Minibinder designs against a Vibrio lysozyme inhibitor domain protein

The target was a C-type lysozyme inhibitor domain-containing protein from Vibrio, possibly a single domain of it.

Target sequence: MKPYFLMFLPLTVAAYEPVMIACPVNEEVTVSWEVKEDSLIHKIDSNRSALQSNTYTITNKNLFGELKFQNQDGDRFTTGDIMWRENANYLYTRFAVLNGKGELMSAQVQELKNCTFD

Starting minibinder: QINLYALEPVFKDPEAKNILVSAIEKARKGEDVKKNKEIVKKVLKSFGFSEEEAEDIYMVLYVYGEFFFPQ

In silico complex, binder last:
């Protein structure tokens, strides 16, 4: 009986998997995130065409739908986090942009609802 | 896919930049959405963007809001 109980405990580790999250912003525009092992792909698409794509490096992630990301593009350093709750069709994100001196240039908090998860 | 570096001349014009930021933020708050979208597109077209380009750029700016415009 003892060995069978130990075999059930690891299932929480196997619950994490790559996630594609898509959130409508308005009737024409959808924002999406693809969560890979080490990268986060952020896209903006309209009904007509693909508009923008950005790739970030994931610096930390956990099993509870939270991750931190960053990207260095010349002197522009973007960093942030996202949190999602699949059961609530919800995503929350924070972005910050710093200049080459480490000074905060811009920051945003965005809350998105009606998100779909794959 | 939109080349956002093509927007540099617009952002270097302080009057144009301020009009875009104001109109985008009003549209994001639900204030006169159709009117403010047309304001943004008119400014972009005055810099040589086509109707289709202005439409697509507007949608990207709508997603980012003021965050996209560095100080």
């Amino acid at each position: 009986m003892k060995p069978y109980f130990l075999m059930f405990l690891p299932l929480t580790v196997a619950a994490y998997e790559p996630v594609m999250i898509a959130c409508p912003v308005n009737e024409e525009v959808t924002v999406s995130w693809e969560v890979k092992e080490d990268s986060l792909i952020h896209k903006i698409d309209s009904n007509r065409s693909a508009l923008q794509s950005n790739t970030y490096t994931i610096t930390n992630k956990n099993l509870f739908g939270e991750l931190k990301f960053q990207n260095q593009d010349g002197d522009r350093f973007t960093t942030g986090d996202i949190m999602w709750r699949e059961n609530a069709n919800y995503l929350y994100t924070r972005f910050a942009v710093l200049n080459g001196k480490g000074e905060l240039m811009s920051a945003q908090v965005q809350e998105l609802k009606n998100c779909t998860f794959d | 896919q939109i080349n956002l570096y093509a927007l540099e001349p617009v952002f270097k014009d302080p009057e144009a930049k301020n009009i875009l930021v104001s109109a985008i933020e009003k549209a994001r708050k639900g204030e006169d959405v159709k009117k403010n979208k047309e304001i943004v597109k008119k400014v972009l077209k005055s810099f040589g963007f086509s109707e289709e380009e202005a439409e697509d750029i507007y949608m990207v700016l709508y997603v980012y809001g003021e965050f996209f415009f560095p100080q």

All structures and binding effects described here were predicted by computer, not measured in a laboratory.

Design 1 made the change p.Arg28Asp in the second helix of the starting binder, the first incumbent. Arg28 had only grazed the target's Gln108. The short version: binding was predicted to be worse. Asp28 made no lasting contact, and the binder's Tyr5, Tyr62 and Phe67 lost interactions, although its Val63 backbone gained a hydrogen bond to target Gln108. A negative charge may have suited this peripheral spot poorly.

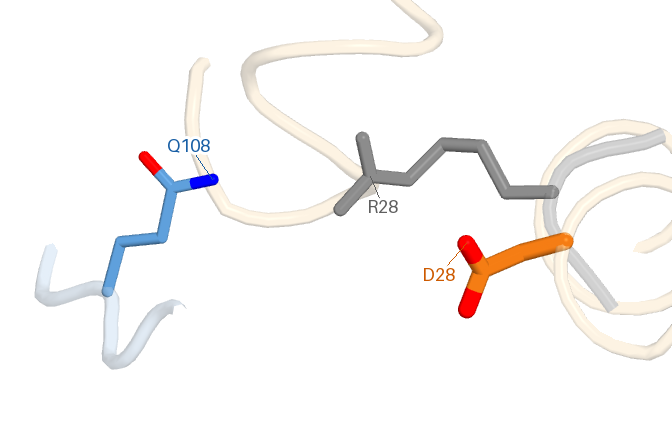
Close-up of p.Arg28Asp near target Gln108, with the old side chain gray, the new one orange and target residues blue. Dashes in these pictures mark polar contacts in a single prediction; the text goes by what most predictions agree on, which may be fewer bonds.

Design 2 carried p.Val63Met in the fourth helix, where the valine had rested against the target's Val31 and Ile44. The mutation severely compromised predicted affinity. No reliable bound arrangement emerged, suggesting that methionine was too long for this hydrophobic patch.

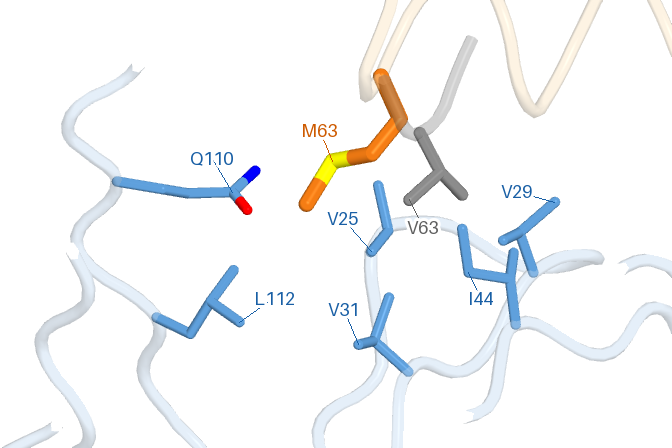
Close-up of p.Val63Met with target Val25, Val29, Val31, Ile44, Gln110 and Leu112.

Design 3 replaced the arginine skimming target Gln108 again, with p.Arg28Gln. The predicted affinity roughly equaled that of the incumbent, which stayed. Gln28 also had no persistent target contact, and the same Val63 backbone bond appeared. The positive charge thus seemed dispensable, pointing to aspartate itself as the earlier problem.

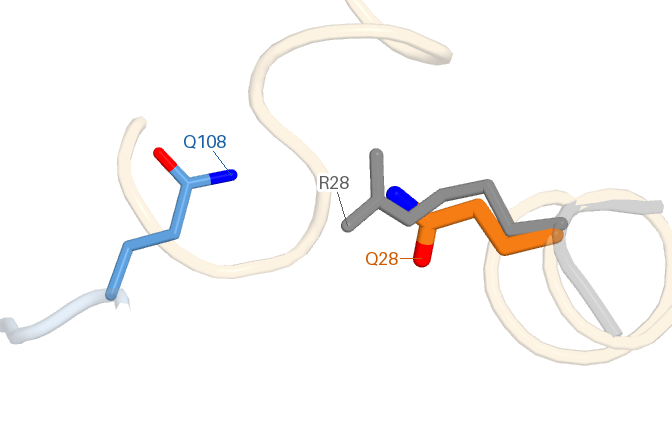
Close-up of p.Arg28Gln near target Gln108.

Design 4 combined p.Glu55Leu and p.Val60Ile in the fourth helix. Glu55 had sat near the target's like-charged Glu28, and Val60 against its Leu51. The computed outcome was a complex of about the same stability, and neither change was kept. Leu55 leaned on target Arg48, while Ile60 reached Gln52 as well as Leu51. Removing a repulsion and adding packing brought no evident net benefit.

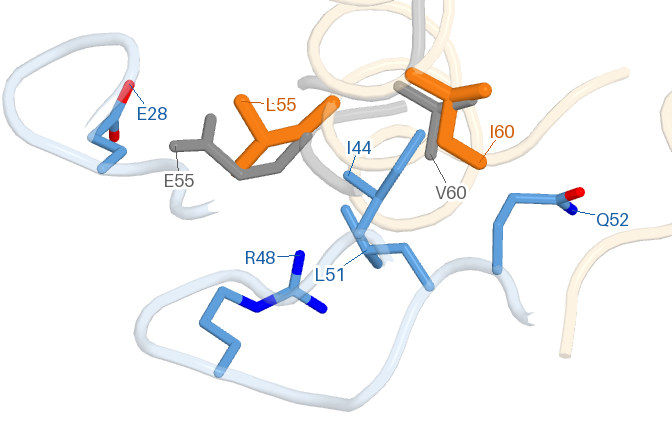
Close-up of p.Glu55Leu and p.Val60Ile with target Glu28, Ile44, Arg48, Leu51 and Gln52.

Design 5 paired p.Val60Ile with p.Val63Ala. Val60 had touched the target's Leu51, and Val63 its Val31 and Ile44. In short, binding was expected to be better, and this became the incumbent. Ile60 kept Leu51, while Ala63 kept Ile44 and formed a backbone hydrogen bond to Gln110. The binder's Tyr64 gained target Gln52 and Phe95, though its Phe67 lost Phe95 and Val97, and its Ile2 lost a backbone bond to Leu51. A smaller residue at 63 may have let the helix settle differently, but this design alone could not apportion the credit.

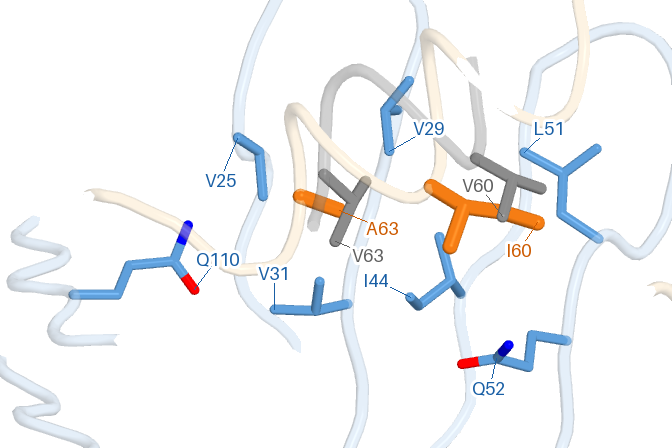
Close-up of p.Val60Ile and p.Val63Ala with target Val25, Val29, Val31, Ile44, Leu51, Gln52 and Gln110.

Design 6 introduced p.Ala63His at the alanine that met target Ile44 and Gln110. This mutation sharply reduced the expected affinity. The binder could not be placed with any certainty, plausibly because a bulky, polar ring did not fit among the target's valines.

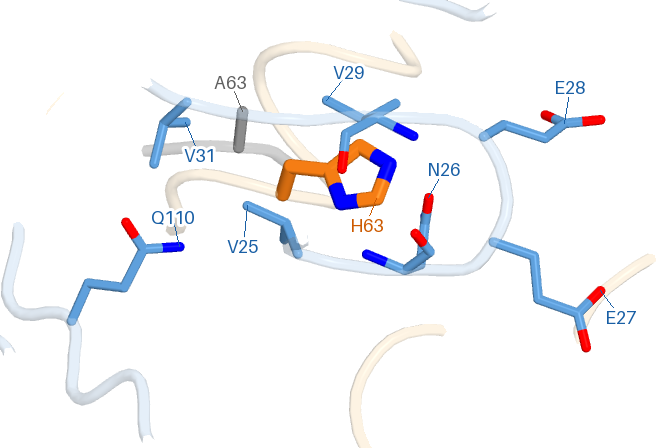
Close-up of p.Ala63His, overlaid on the incumbent's pose, with target Val25, Asn26, Glu27, Glu28, Val29, Val31 and Gln110.

Design 7 made p.Ile60Leu and p.Glu66Asp. Ile60 had contacted target Leu51, and Glu66, in the binder's strand, had paired backbone to backbone with Val109. The modelled affinity trailed the incumbent's. Asp66 preserved that pairing, and Leu60 touched target Ile44, Leu51 and Gln52. However, the binder's Met59 lost Leu51, its Tyr64 lost a hydrogen bond to Asn54, and its Phe68 lost Val109. Either change could have unsettled these neighbors.

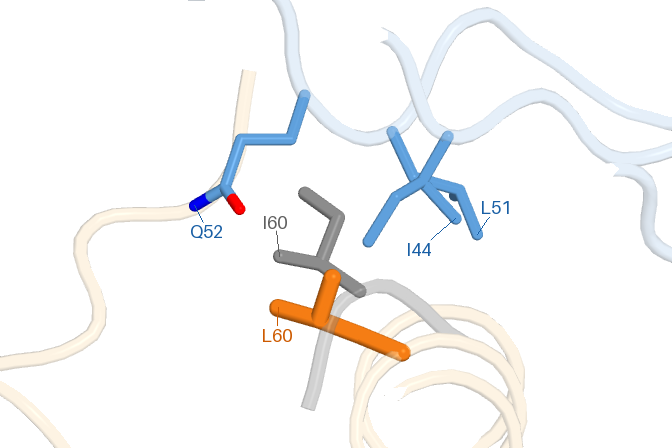
Close-up of p.Ile60Leu with target Ile44, Leu51 and Gln52.

Design 8 brought together p.Glu8Arg and p.Asp56Arg. Glu8, in the first helix, had brushed target Arg76, while Asp56 had formed a salt bridge with Arg48 and touched Leu51. The predicted outcome was a greatly destabilized complex, with no dependable binding geometry. Both changes put positive charge near a target arginine, so repulsion was a reasonable explanation, though their effects were not separated.

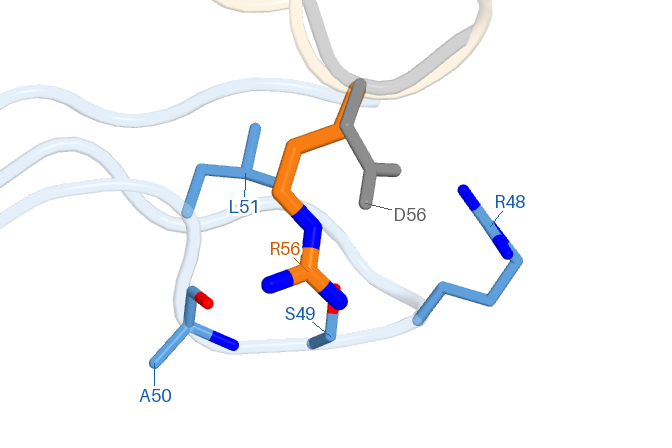
Close-up of p.Asp56Arg, overlaid on the incumbent's pose, with target Arg48, Ser49, Ala50 and Leu51.

Design 9 tested p.Leu4Ile in the first helix, where the leucine had lightly touched target Gln52 and Arg76. The short version: predicted binding was much worse. Ile4 still grazed Gln52, and the binder's Ile2 regained its backbone bond to Leu51. The contacts did not explain so large a loss, although isoleucine's branching near the backbone generally suits helices less well.

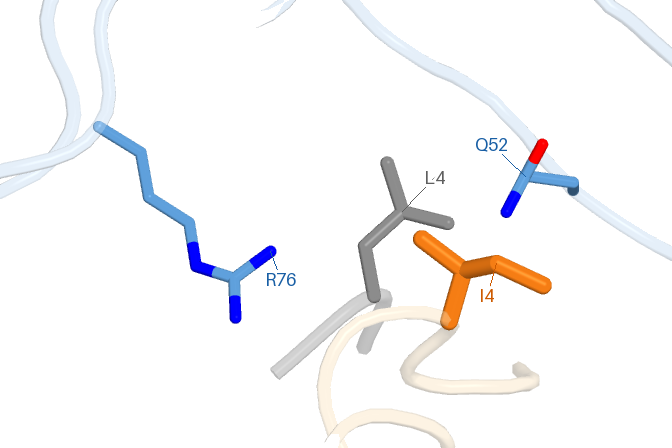
Close-up of p.Leu4Ile with target Gln52 and Arg76.

Design 10 carried p.Phe67Tyr at a strand residue that had lain against target Gln108. The mutation badly compromised computed affinity. Tyr67 only skimmed Ser106, Ala107 and Gln108, and the binder's Tyr64 lost its hydrogen bond to Asn54. The added hydroxyl may have kept the ring from seating properly.

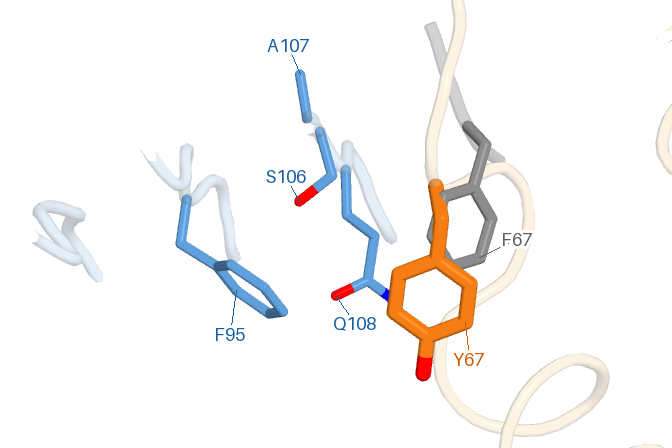
Close-up of p.Phe67Tyr with target Phe95, Ser106, Ala107 and Gln108.

Design 11 combined p.Tyr5His and p.Phe67Leu. Tyr5, in the first helix, had hydrogen-bonded to the backbone of target Asp73 and rested on Arg76, and Phe67 had contacted Gln108. The expected affinity fell below the incumbent's. His5 touched and hydrogen-bonded to Arg76 but no longer bonded to Asp73, while Leu67 retained Gln108. The missing bond or the smaller side chains could have been responsible.

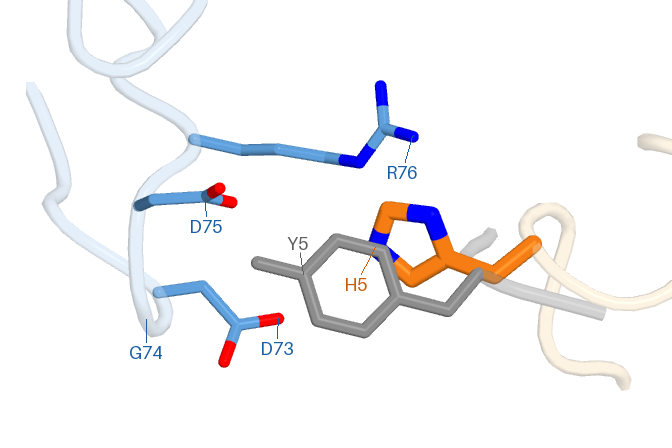
Close-up of p.Tyr5His with target Asp73, Gly74, Asp75 and Arg76.

Design 12 changed the same tyrosine, beside target Asp73 and Arg76, with p.Tyr5Lys. The modelled outcome was a far less stable complex, and the binder's position was left uncertain. Despite the nearby aspartates, lysine probably suffered from lacking a flat ring to lay against Arg76 and from sharing its charge.

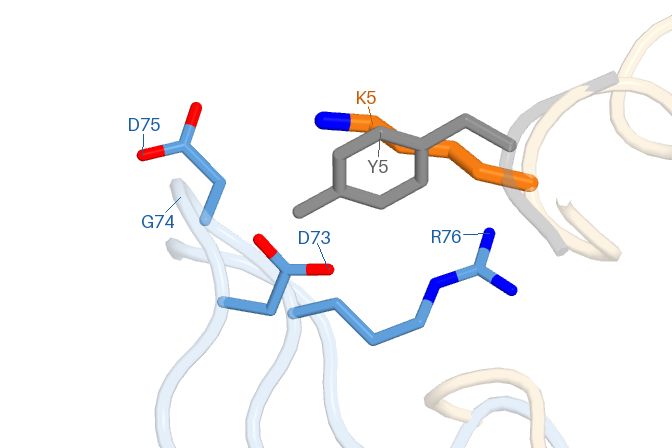
Close-up of p.Tyr5Lys, overlaid on the incumbent's pose, with target Asp73, Gly74, Asp75 and Arg76.

Design 13 made p.Ala63Gly, removing the methyl group that touched target Ile44. Put briefly, binding was computed to be far worse. No trustworthy complex was obtained. Glycine presumably gave up the hydrophobic contact and loosened the helix, so smaller was not always better here.

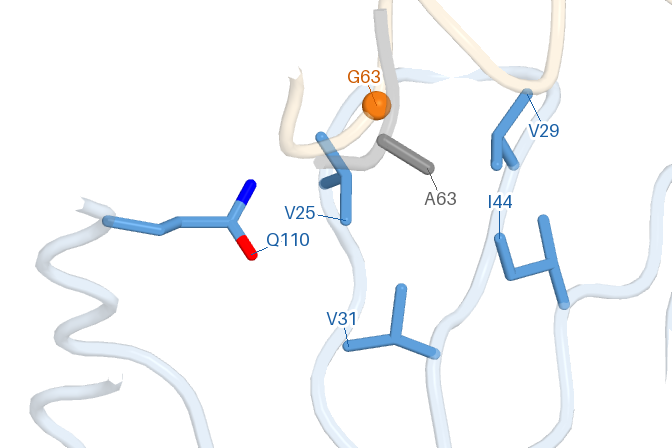
Close-up of p.Ala63Gly, overlaid on the incumbent's pose, with target Val25, Val29, Val31, Ile44 and Gln110.

Design 14 introduced p.Ile2Ser and p.Tyr62Ser. Ile2, in the N-terminal loop, had made glancing contact with target Leu51 and Gln52, and Tyr62, in the fourth helix, had covered Val25 and Asn26. The pair lowered predicted affinity. Ser2 formed a backbone hydrogen bond to Gln52, but Ser62 scarcely reached its neighbors, and the binder's Tyr64 lost packing with Gln52 and its bond to Asn54. Losing the aromatic cover may have mattered, though neither change was tested alone.

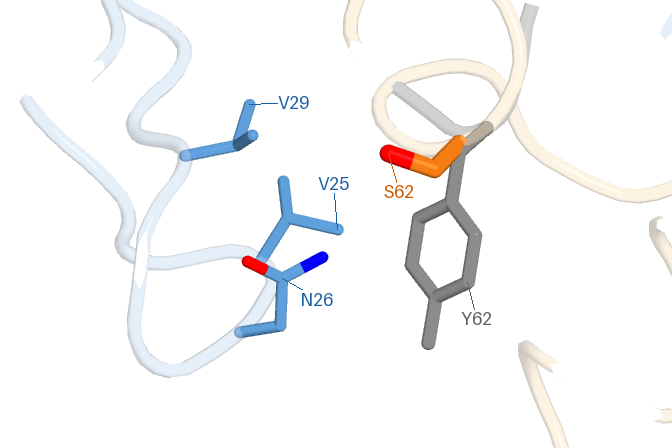
Close-up of p.Tyr62Ser with target Val25, Asn26 and Val29.

Design 15 carried p.Met59Asp in the fourth helix, where methionine had spanned target Glu28, Val29, Ser46 and Leu51. The predicted affinity exceeded the incumbent's, and this design took its place. Asp59 kept the Val29 contact but sat near the like-charged Glu28, while the binder's Ile2 recovered its backbone bond to Leu51. The local contacts did not account for the gain, though a shorter side chain might have eased crowding.

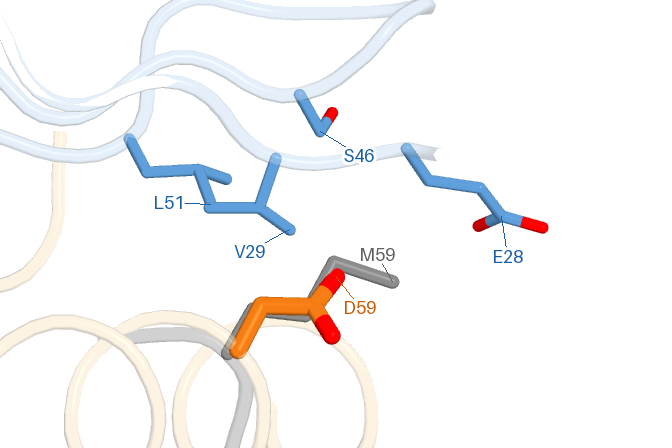
Close-up of p.Met59Asp with target Glu28, Val29, Ser46 and Leu51.

Design 16 restored the starting residue with p.Ala63Val, where alanine had touched target Ile44 and bonded through its backbone to Gln110. The computed outcome was a strongly destabilized complex. Val63 kept both interactions and added Val25 and Val31, but the binder's Glu66 and Phe68 lost their backbone bonds to target Val109 and Ala107. The extra bulk seemed to cost the strand pairing, and this single change supported a real role for alanine.

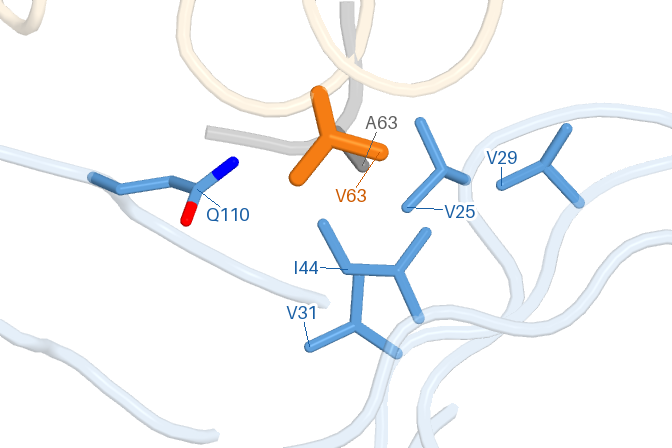
Close-up of p.Ala63Val with target Val25, Val29, Val31, Ile44 and Gln110.

Design 17 tested p.Ile2Thr at the loop residue whose backbone paired with target Leu51. The short version: binding was predicted to be much weaker. Thr2 kept that bond and added a backbone bond to Gln52, yet the binder's Tyr5 lost contact with Asp73, and its Tyr64 lost Asn54 and Phe95. As with serine, a polar residue here accompanied losses at Tyr64, hinting that isoleucine helped hold the surrounding structure in place.

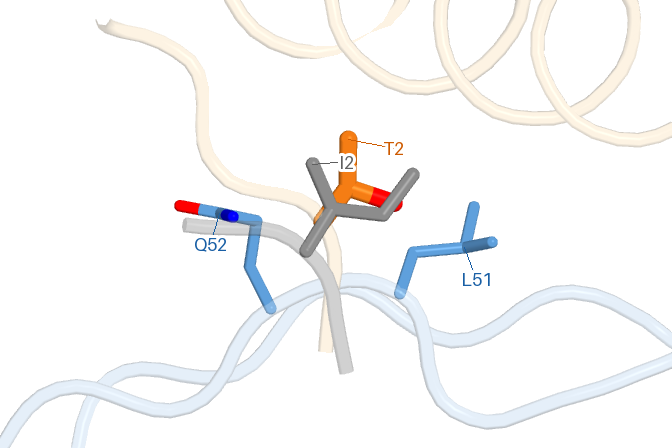
Close-up of p.Ile2Thr with target Leu51 and Gln52.

Design 18 combined p.Glu66Phe and p.Phe69Ala. Glu66 had paired with the backbone of target Val109, and Phe69, in the loop after the strand, had rested on Ser106. Together the mutations heavily compromised expected affinity. Both new residues made only faint contacts, the backbone bond at 66 disappeared, and the binder's Phe68 lost Val109. The strand appeared to have loosened, through either change or both.

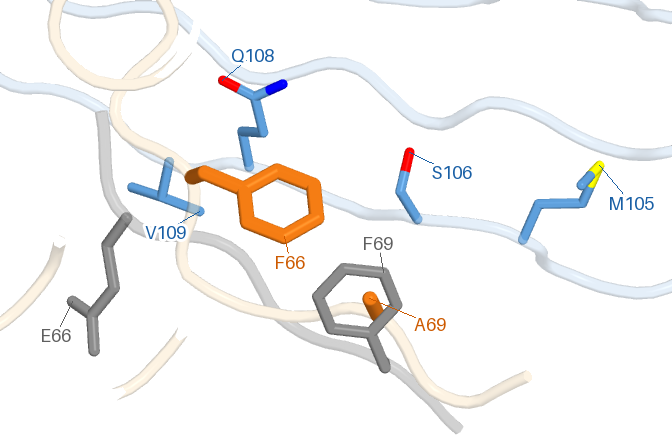
Close-up of p.Glu66Phe and p.Phe69Ala with target Met105, Ser106, Gln108 and Val109.

Design 19 made p.Ile60Phe at the helix position facing target Leu51. The modelled affinity lagged far behind the incumbent's. No convincing bound structure was found, probably because the ring was too large for a space that had accommodated aliphatic side chains.

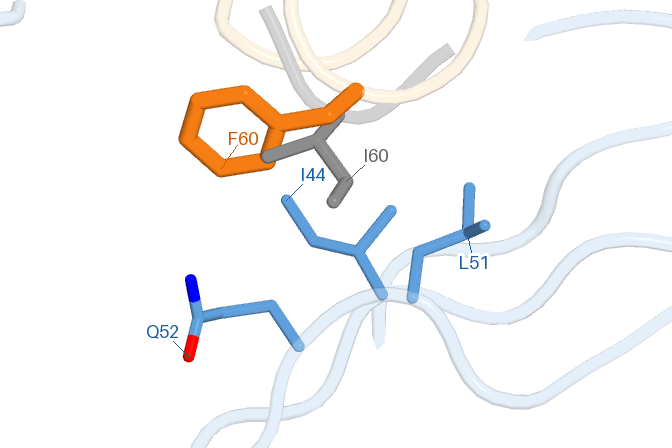
Close-up of p.Ile60Phe with target Ile44, Leu51 and Gln52.

The best overall was design 15, carrying p.Met59Asp, p.Val60Ile and p.Val63Ala. It was predicted to bind far better than the starting binder, with a confidently modelled interface.

Final sequence: QINLYALEPVFKDPEAKNILVSAIEKARKGEDVKKNKEIVKKVLKSFGFSEEEAEDIYDILYAYGEFFFPQ

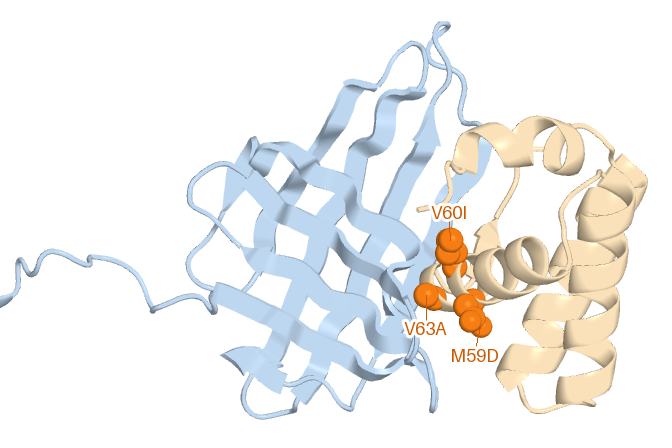
The whole final complex, with the target pale blue, the binder pale orange and side chains that differ from the start as orange spheres.

The predictions favored a binder that fitted its fourth helix closely against the target's strands and paired the backbones of Glu66 and Phe68 with target Val109 and Ala107. Binder position 63, facing target Ile44, did best with alanine, while glycine and larger residues were disfavored. Position 60 suited isoleucine or valine against target Leu51, and not phenylalanine. At 59, aspartate beat methionine for unclear reasons.

Around this core, the predictions favored keeping the binder's aromatics: Tyr5 on target Arg76, Tyr62 on Val25 and Asn26, Phe67 on Gln108 and Phe69 on Ser106, although positions 62 and 69 were changed only alongside others. Tyr64 was never changed, but its hydrogen bond to target Asn54 vanished in several poorer designs. Ile2 and Leu4 were best left alone. The things to avoid were positive charge facing target Arg48 or Arg76, aspartate at binder position 28, a hydroxyl on the ring at 67, and extra local contacts gained at the expense of strand pairing.